Researcher: The target is the STAS/SEC14 domain-containing protein from Sphingomonas.

Target sequence: MLTFTPLSPRAIEVTAEGHFTAADVAPALDKLAATLDTTPQLDILADVRGSPSVSLSAIAEELKHLPLLIRLIRAIDRVAIVADAGWVRTASRIESALIPGVHYEVYERKDEAHARAWLLRETDRPRPD

Starting minibinder: SEEEEELKIAKDLFEAILEIIKEMDEEKASNIYFAFIFFLRPLIKVYKKEGRDKVIEIIKKAQ

Modeller: Every structure and effect described here comes from computational prediction, not measurement.

Researcher: The first design makes the replacements E26L and R41K. Binder Glu26 touches target Ser53, while binder Arg41 lies against target Ile73 and Arg74, hydrogen-bonding to the Ile73 backbone. What happens?

Modeller: It is predicted to bind better and becomes the incumbent. Leu26 keeps target Ser53 and adds His19. Lys41 hydrogen-bonds to the backbones of target Ile73 and Ile76 and reaches Tyr104. Its compact charged tip may suit those carbonyls, though either replacement could be responsible.

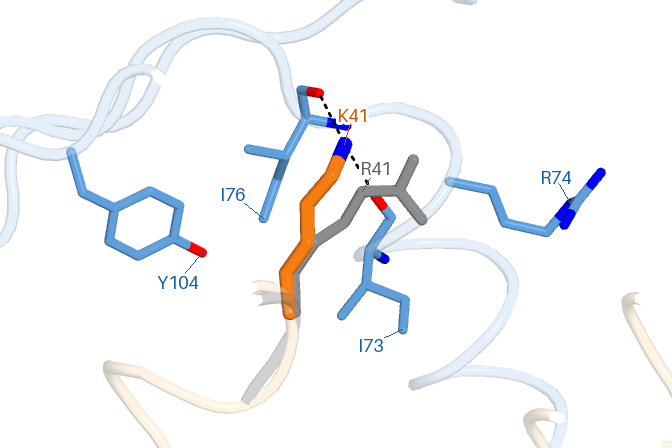
R41K beside target Ile73, Arg74, Ile76 and Tyr104, with the old side chain gray, the new one orange and the target's residues blue. Here and below, any dashes link polar atoms that lie close in one sampled model; the discussion ignores those that don't recur across predictions.

Researcher: What about E2D with P42F? Binder Glu2 only grazes target Arg74, and binder Pro42 sits against target Leu98, Val102 and Tyr104.

Modeller: The modelled interface deteriorates, so the incumbent stays. Asp2 remains peripheral. Phe42 trades target Tyr104 for Ala97, and the binder's Leu40 and Val46 both lose contacts. The large ring probably disturbs the local fit.

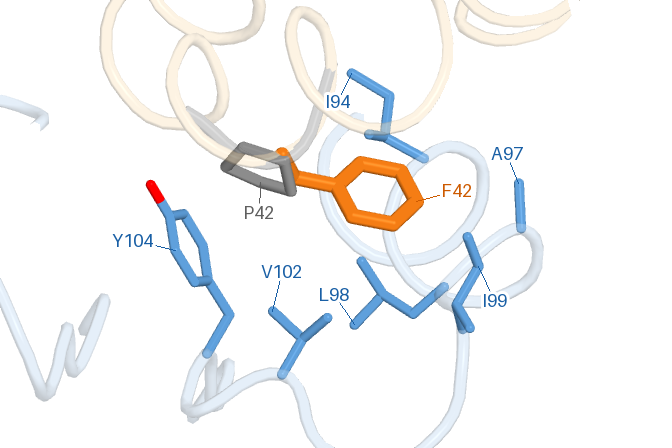
P42F with target Ala97, Leu98, Val102 and Tyr104.

Researcher: And E3F with P42Y? Binder Glu3 rests on target Arg74, and Pro42 is in that same nonpolar patch.

Modeller: This is predicted to impair binding. Phe3 adds target Pro67 and Ile70, while Tyr42 keeps proline's partners and hydrogen-bonds to the target His103 backbone. However, binder Lys41, Lys45 and Val46 lose contacts. Both aromatics at position 42 accompany losses nearby, suggesting that compact proline fits better.

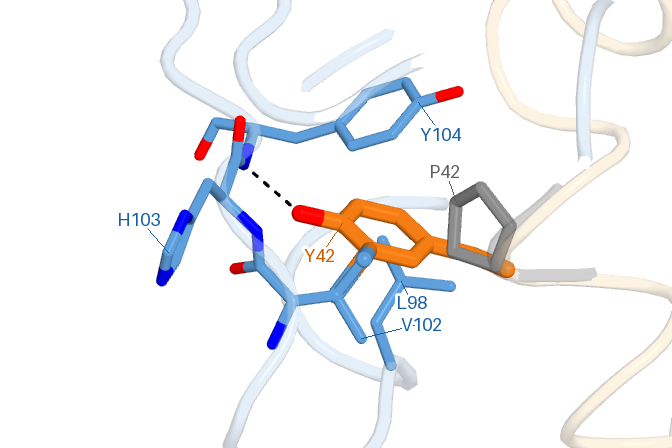
P42Y with target Leu98, Val102, His103 and Tyr104.

Researcher: Take F38Y and F39K, in helix 2. Binder Phe38 touches target Ala16, Ala46, Val48 and Trp87. Binder Phe39 is surrounded by target Ile81, Ala91, Ile94, Glu95, Leu98, Tyr104 and Val106.

Modeller: The modelled interaction gets weaker. Tyr38 touches target Ala46, Ile81 and Trp87. Lys39 forms a salt bridge with target Glu95 but otherwise retains only Ile94. An ion pair probably cannot repay the loss of a ring from this largely hydrophobic pocket, and burying the tyrosine hydroxyl may also cost something.

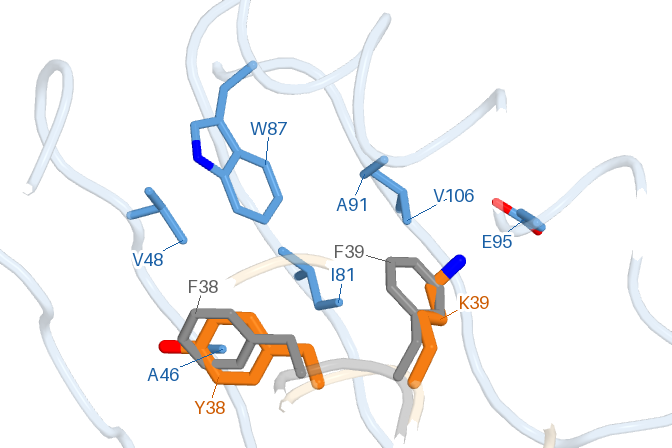
F39K and F38Y with target Ala46, Ile81, Trp87 and Glu95.

Researcher: How do L18F and K61W fare? Binder Leu18 contacts target Ile59, and binder Lys61 hardly reaches target Arg93.

Modeller: They are predicted to be neutral and are not kept. Phe18 adds target Leu56, and Trp61 lies against Arg93. Extra surface at these edges apparently buys little.

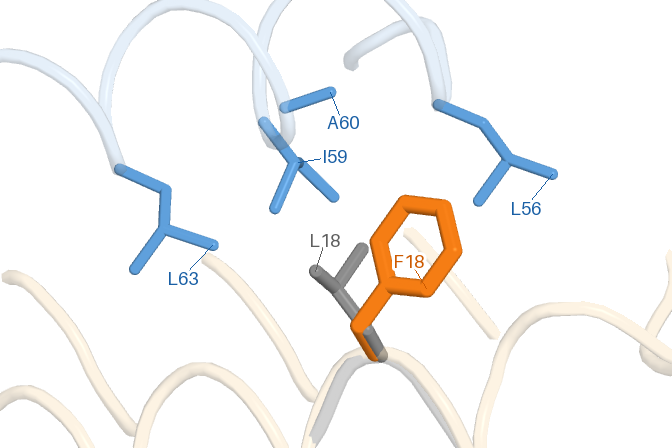
L18F with target Leu56, Ile59 and Leu63.

Researcher: Consider S30V and A62R. Binder Ser30 touches target Ser53 and hydrogen-bonds to the Val54 backbone. Binder Ala62 nestles against target Thr90 and Ile94, with a backbone hydrogen bond to Arg93.

Modeller: This design is predicted to bind far worse. Val30 keeps target Ser53, but its side chain cannot hydrogen-bond. Arg62 loses alanine's contacts and only brushes target Arg93, perhaps because it is bulky and like-charged. Binder Leu26 also disengages. The damage cannot be divided between the replacements.

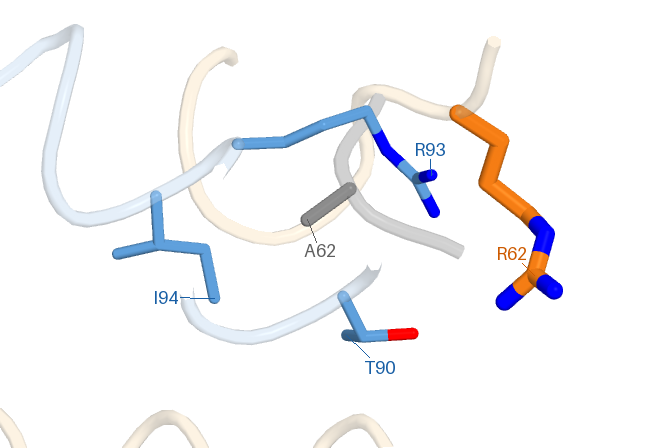
A62R with target Thr90, Arg93 and Ile94.

Researcher: What do L7I and F38I do? Binder Leu7 lies along target Leu66, Pro67 and Ile70, and Phe38 occupies the site by target Ala16, Ala46, Val48 and Trp87.

Modeller: The modelled interface improves, and both join Leu26 and Lys41 in the new incumbent. Ile7 gives up target Leu66, and Ile38 touches Ile81 and Trp87. Binder Ala10 now meets target Leu66 and Ile70, and binder Ala35 meets Trp87, although Leu26 and Lys41 shed some contacts. These branched side chains may let the helices settle more snugly, but neither is tested alone.

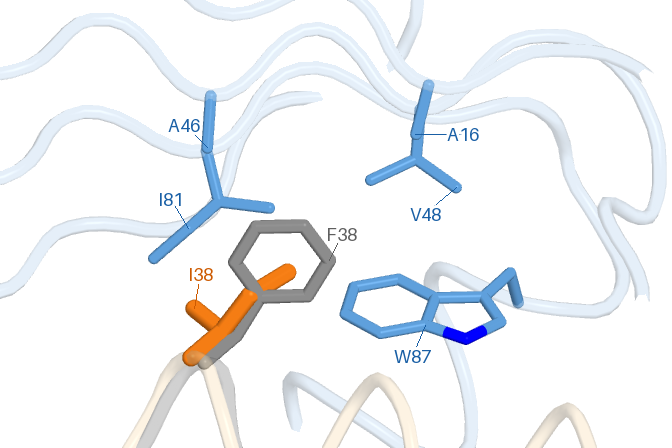
F38I with target Ala46, Val48, Ile81 and Trp87.

Researcher: Then A10W with L26A? Binder Ala10 faces target Leu66 and Ile70, and Leu26 touches target Ser53.

Modeller: The pair is predicted to be deleterious. Trp10 shifts to target Leu63 and Leu66, while binder Phe14 loses Glu62 and Leu66. Ala26 makes no lasting contact. Despite new polar interactions elsewhere, the tryptophan may crowd helix 1 out of position.

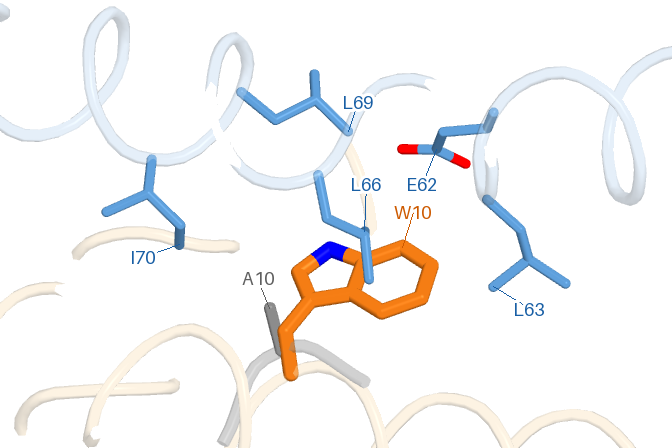
A10W with target Glu62, Leu63, Leu66 and Ile70.

Researcher: What of E6D and K11R? Binder Glu6 touches target Ile70 and forms a salt bridge with Arg74. Binder Lys11 leans on target Leu66.

Modeller: Predicted binding is essentially unchanged, and the incumbent stays. Asp6 and Arg11 preserve both the charges and the contacts, which probably explains the tolerance.

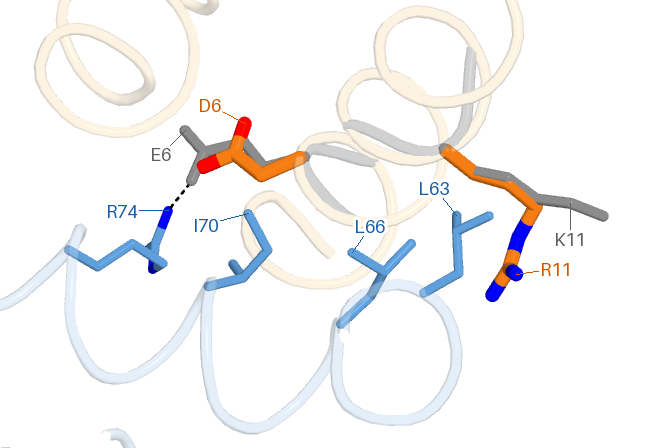
E6D and K11R with target Leu66, Ile70 and Arg74.

Researcher: How about L26N and F34L? Leu26 touches target Ser53, and binder Phe34 covers target Pro52, Ser53, Val54 and Trp87.

Modeller: The modelled interaction is about as strong as before. Asn26 has no persistent partner, while Leu34 touches target Val48, Pro52 and Trp87. This suggests that the contact at 26 is dispensable and that 34 need not be aromatic.

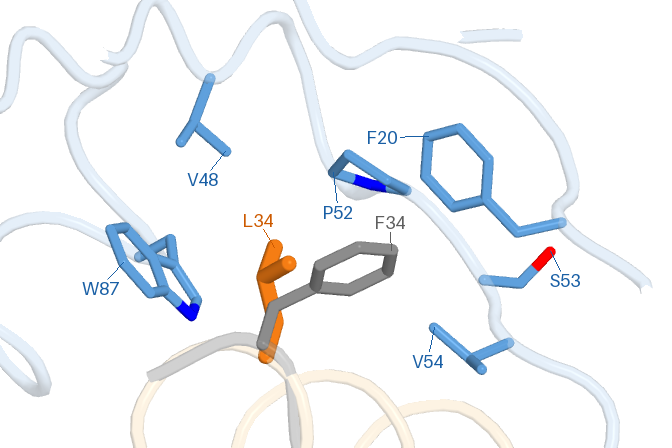
F34L with target Val48, Pro52, Val54 and Trp87.

Researcher: Now I21K and I37S. Binder Ile21 meets target Leu56, and binder Ile37 meets target Leu69.

Modeller: The design is predicted to bind worse. Lys21 keeps target Leu56, adds Ile59 and hydrogen-bonds to the Val54 backbone. Ser37 exchanges target Leu69 for a hydrogen bond to Glu62, and binder Ala10 loses its contacts. The new polar bonds, which compete with water, seem a poor substitute for hydrophobic packing.

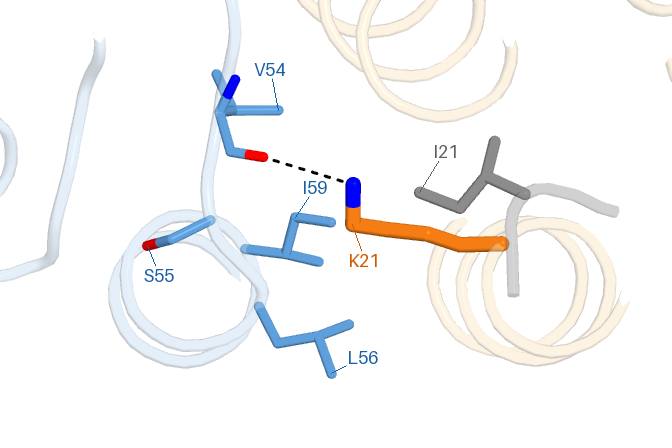
I21K with target Val54, Leu56 and Ile59.

Researcher: What follows from E3D and K41N? Glu3 rests on target Arg74. In the incumbent, Lys41 touches target Ile73 and hydrogen-bonds to the backbones of Ile73, Arg74 and Ile76.

Modeller: The modelled interface deteriorates. Asp3 gains a salt bridge with target Arg74, but Asn41 holds only Ile73. Asparagine is short and uncharged, so it probably cannot serve this cluster of carbonyls as lysine does.

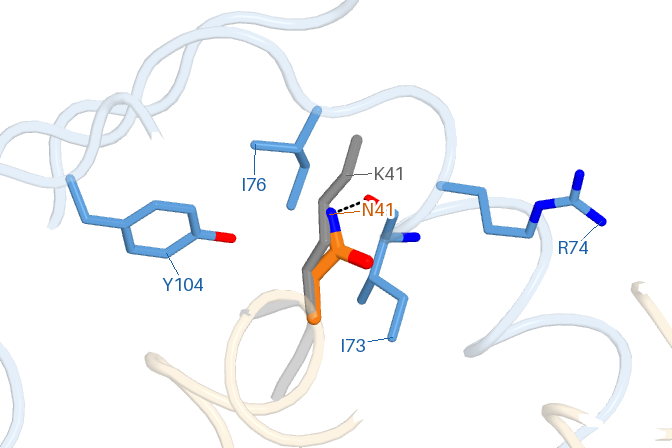
K41N with target Ile73, Arg74 and Ile76.

Researcher: And A10V with F34W? Ala10 contacts target Leu66 and Ile70, and Phe34 spans target Pro52 to Val54, plus Trp87.

Modeller: These are predicted to be neutral, so neither is adopted. Val10 keeps only target Ile70. Trp34 touches target Leu2, Phe20, Pro52 and Trp87 and hydrogen-bonds to the Pro52 backbone, while binder Ala35 loses Trp87. The site seems roomy, with gains offset by losses.

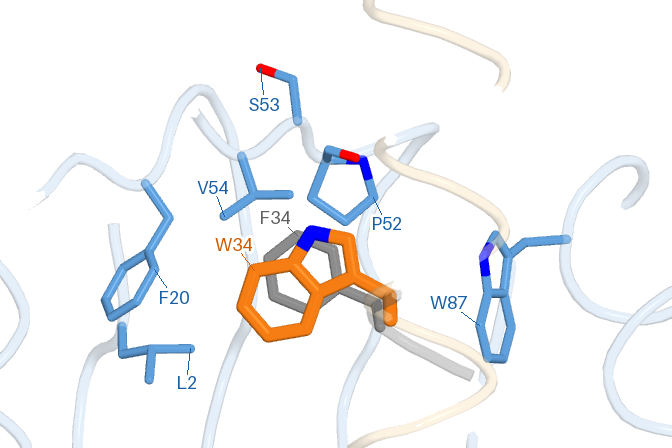
F34W with target Leu2, Phe20, Pro52 and Trp87.

Researcher: Take S30N and D53E. Ser30 touches target Ser53 and bonds to the Val54 backbone, while binder Asp53 has no regular target partner.

Modeller: There is no clear change in predicted binding. Asn30 preserves both interactions, and binder Glu53 stays off the interface. Another small polar side chain appears able to do serine's job.

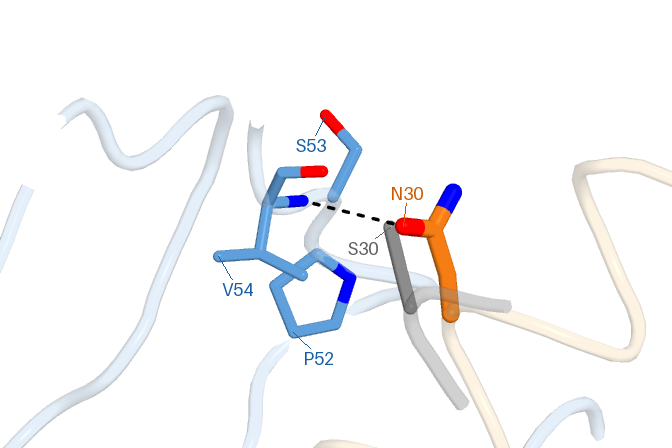
S30N with target Pro52, Ser53 and Val54.

Researcher: What if F34L is paired with I58Q? Phe34 has the same partners as before, and binder Ile58, in helix 3, touches target Ile94 and Ala97.

Modeller: The modelled interface holds level, leaving the incumbent in place. Leu34 retains target Pro52, Val54 and Trp87. Gln58 loses target Ile94 but still touches Ala97 and hydrogen-bonds to its backbone, which may compensate.

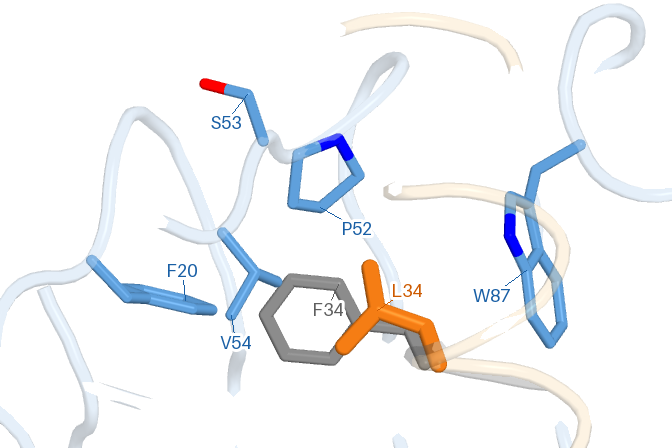
F34L with target Pro52, Ser53, Val54 and Trp87.

Researcher: How do E2L and A35G compare? Glu2 skims target Arg74, and binder Ala35 touches target Trp87.

Modeller: The design is predicted to bind about equally well. Leu2 stays marginal, and Gly35 makes only faint contact with target Trp87 and Ile94. The alanine methyl seems to contribute little.

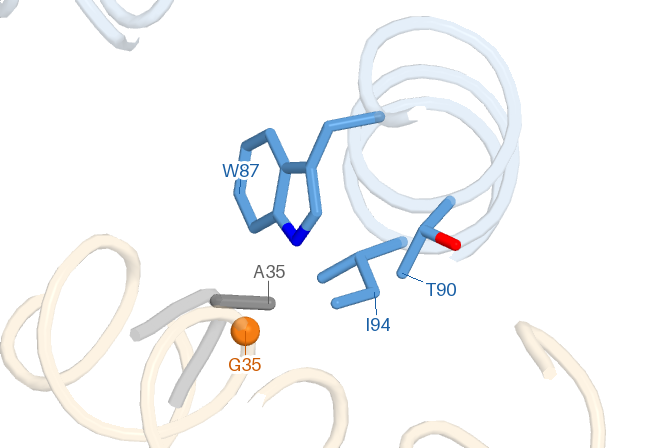
A35G with target Trp87, Thr90 and Ile94.

Researcher: What about S30F and Q63Y? Ser30 has its Ser53 contact and Val54 hydrogen bond on the target, and the backbone of binder Gln63 bonds to target Arg93.

Modeller: They are predicted to impair binding. Phe30 spreads over target Pro52, Ser53 and Val54 without serine's hydrogen bond, and binder Phe34 loses Pro52. Tyr63 loses the Arg93 bond and just grazes target Thr90. With the valine and asparagine results, this suggests that position 30 needs its hydrogen bond, although both nonpolar variants come with a change near the C-terminus.

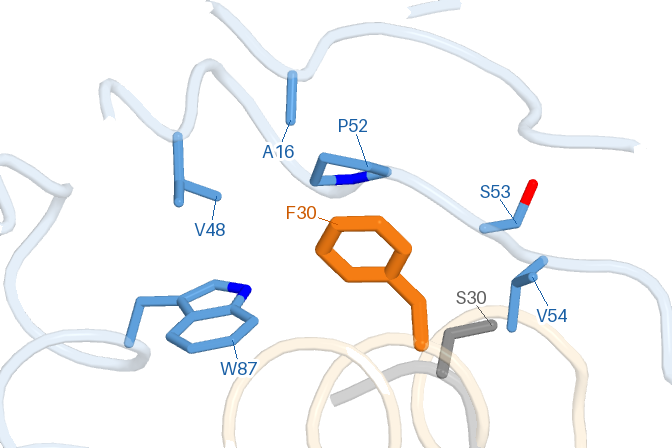
S30F with target Pro52, Ser53, Val54 and Trp87.

Researcher: Which design is best overall?

Modeller: The incumbent carrying L7I, E26L, F38I and R41K. It is predicted to bind far better than the start, and its modelled interface is confident.

Final sequence: SEEEEEIKIAKDLFEAILEIIKEMDLEKASNIYFAFIIFLKPLIKVYKKEGRDKVIEIIKKAQ

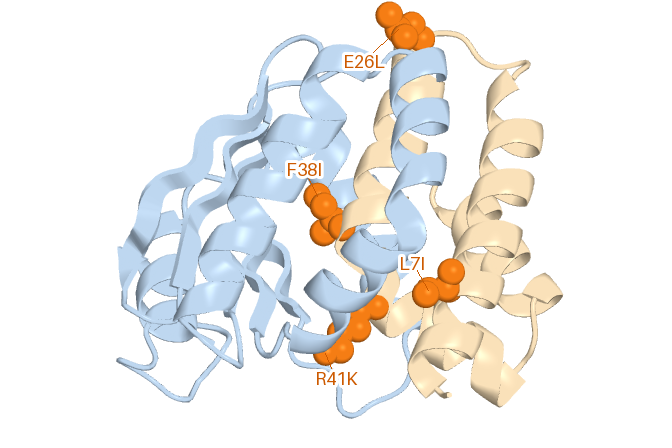
The final complex, with the target pale blue, the binder pale orange and side chains that differ from the start as orange spheres.

Researcher: What does this target want from a binder?

Modeller: The predictions favor a hydrophobic core with well-placed polar anchors, bearing in mind that every replacement comes paired with another. In binder helix 2, they favor Phe39 in the pocket around target Ile81, Ile94 and Leu98, Ile38 against Trp87, Ile37 against Leu69, and compact Pro42 by Val102. Position 34 accepts leucine, phenylalanine or tryptophan.

In binder helix 1, Ile7, a small residue at 10, Phe14 and Ile21 cover the target's nonpolar stretch from Leu56 to Ile70. The favored anchors are Lys41 at the backbone of target Ile73, Arg74 and Ile76, serine or asparagine at 30 for the Val54 backbone, and an acid at 6 for Arg74.

The predictions argue against bulky residues at binder positions 10, 42 and 62, nonpolar ones at 30, a short side chain at 41, and trading hydrophobic packing at 37 or 39 for a polar bond.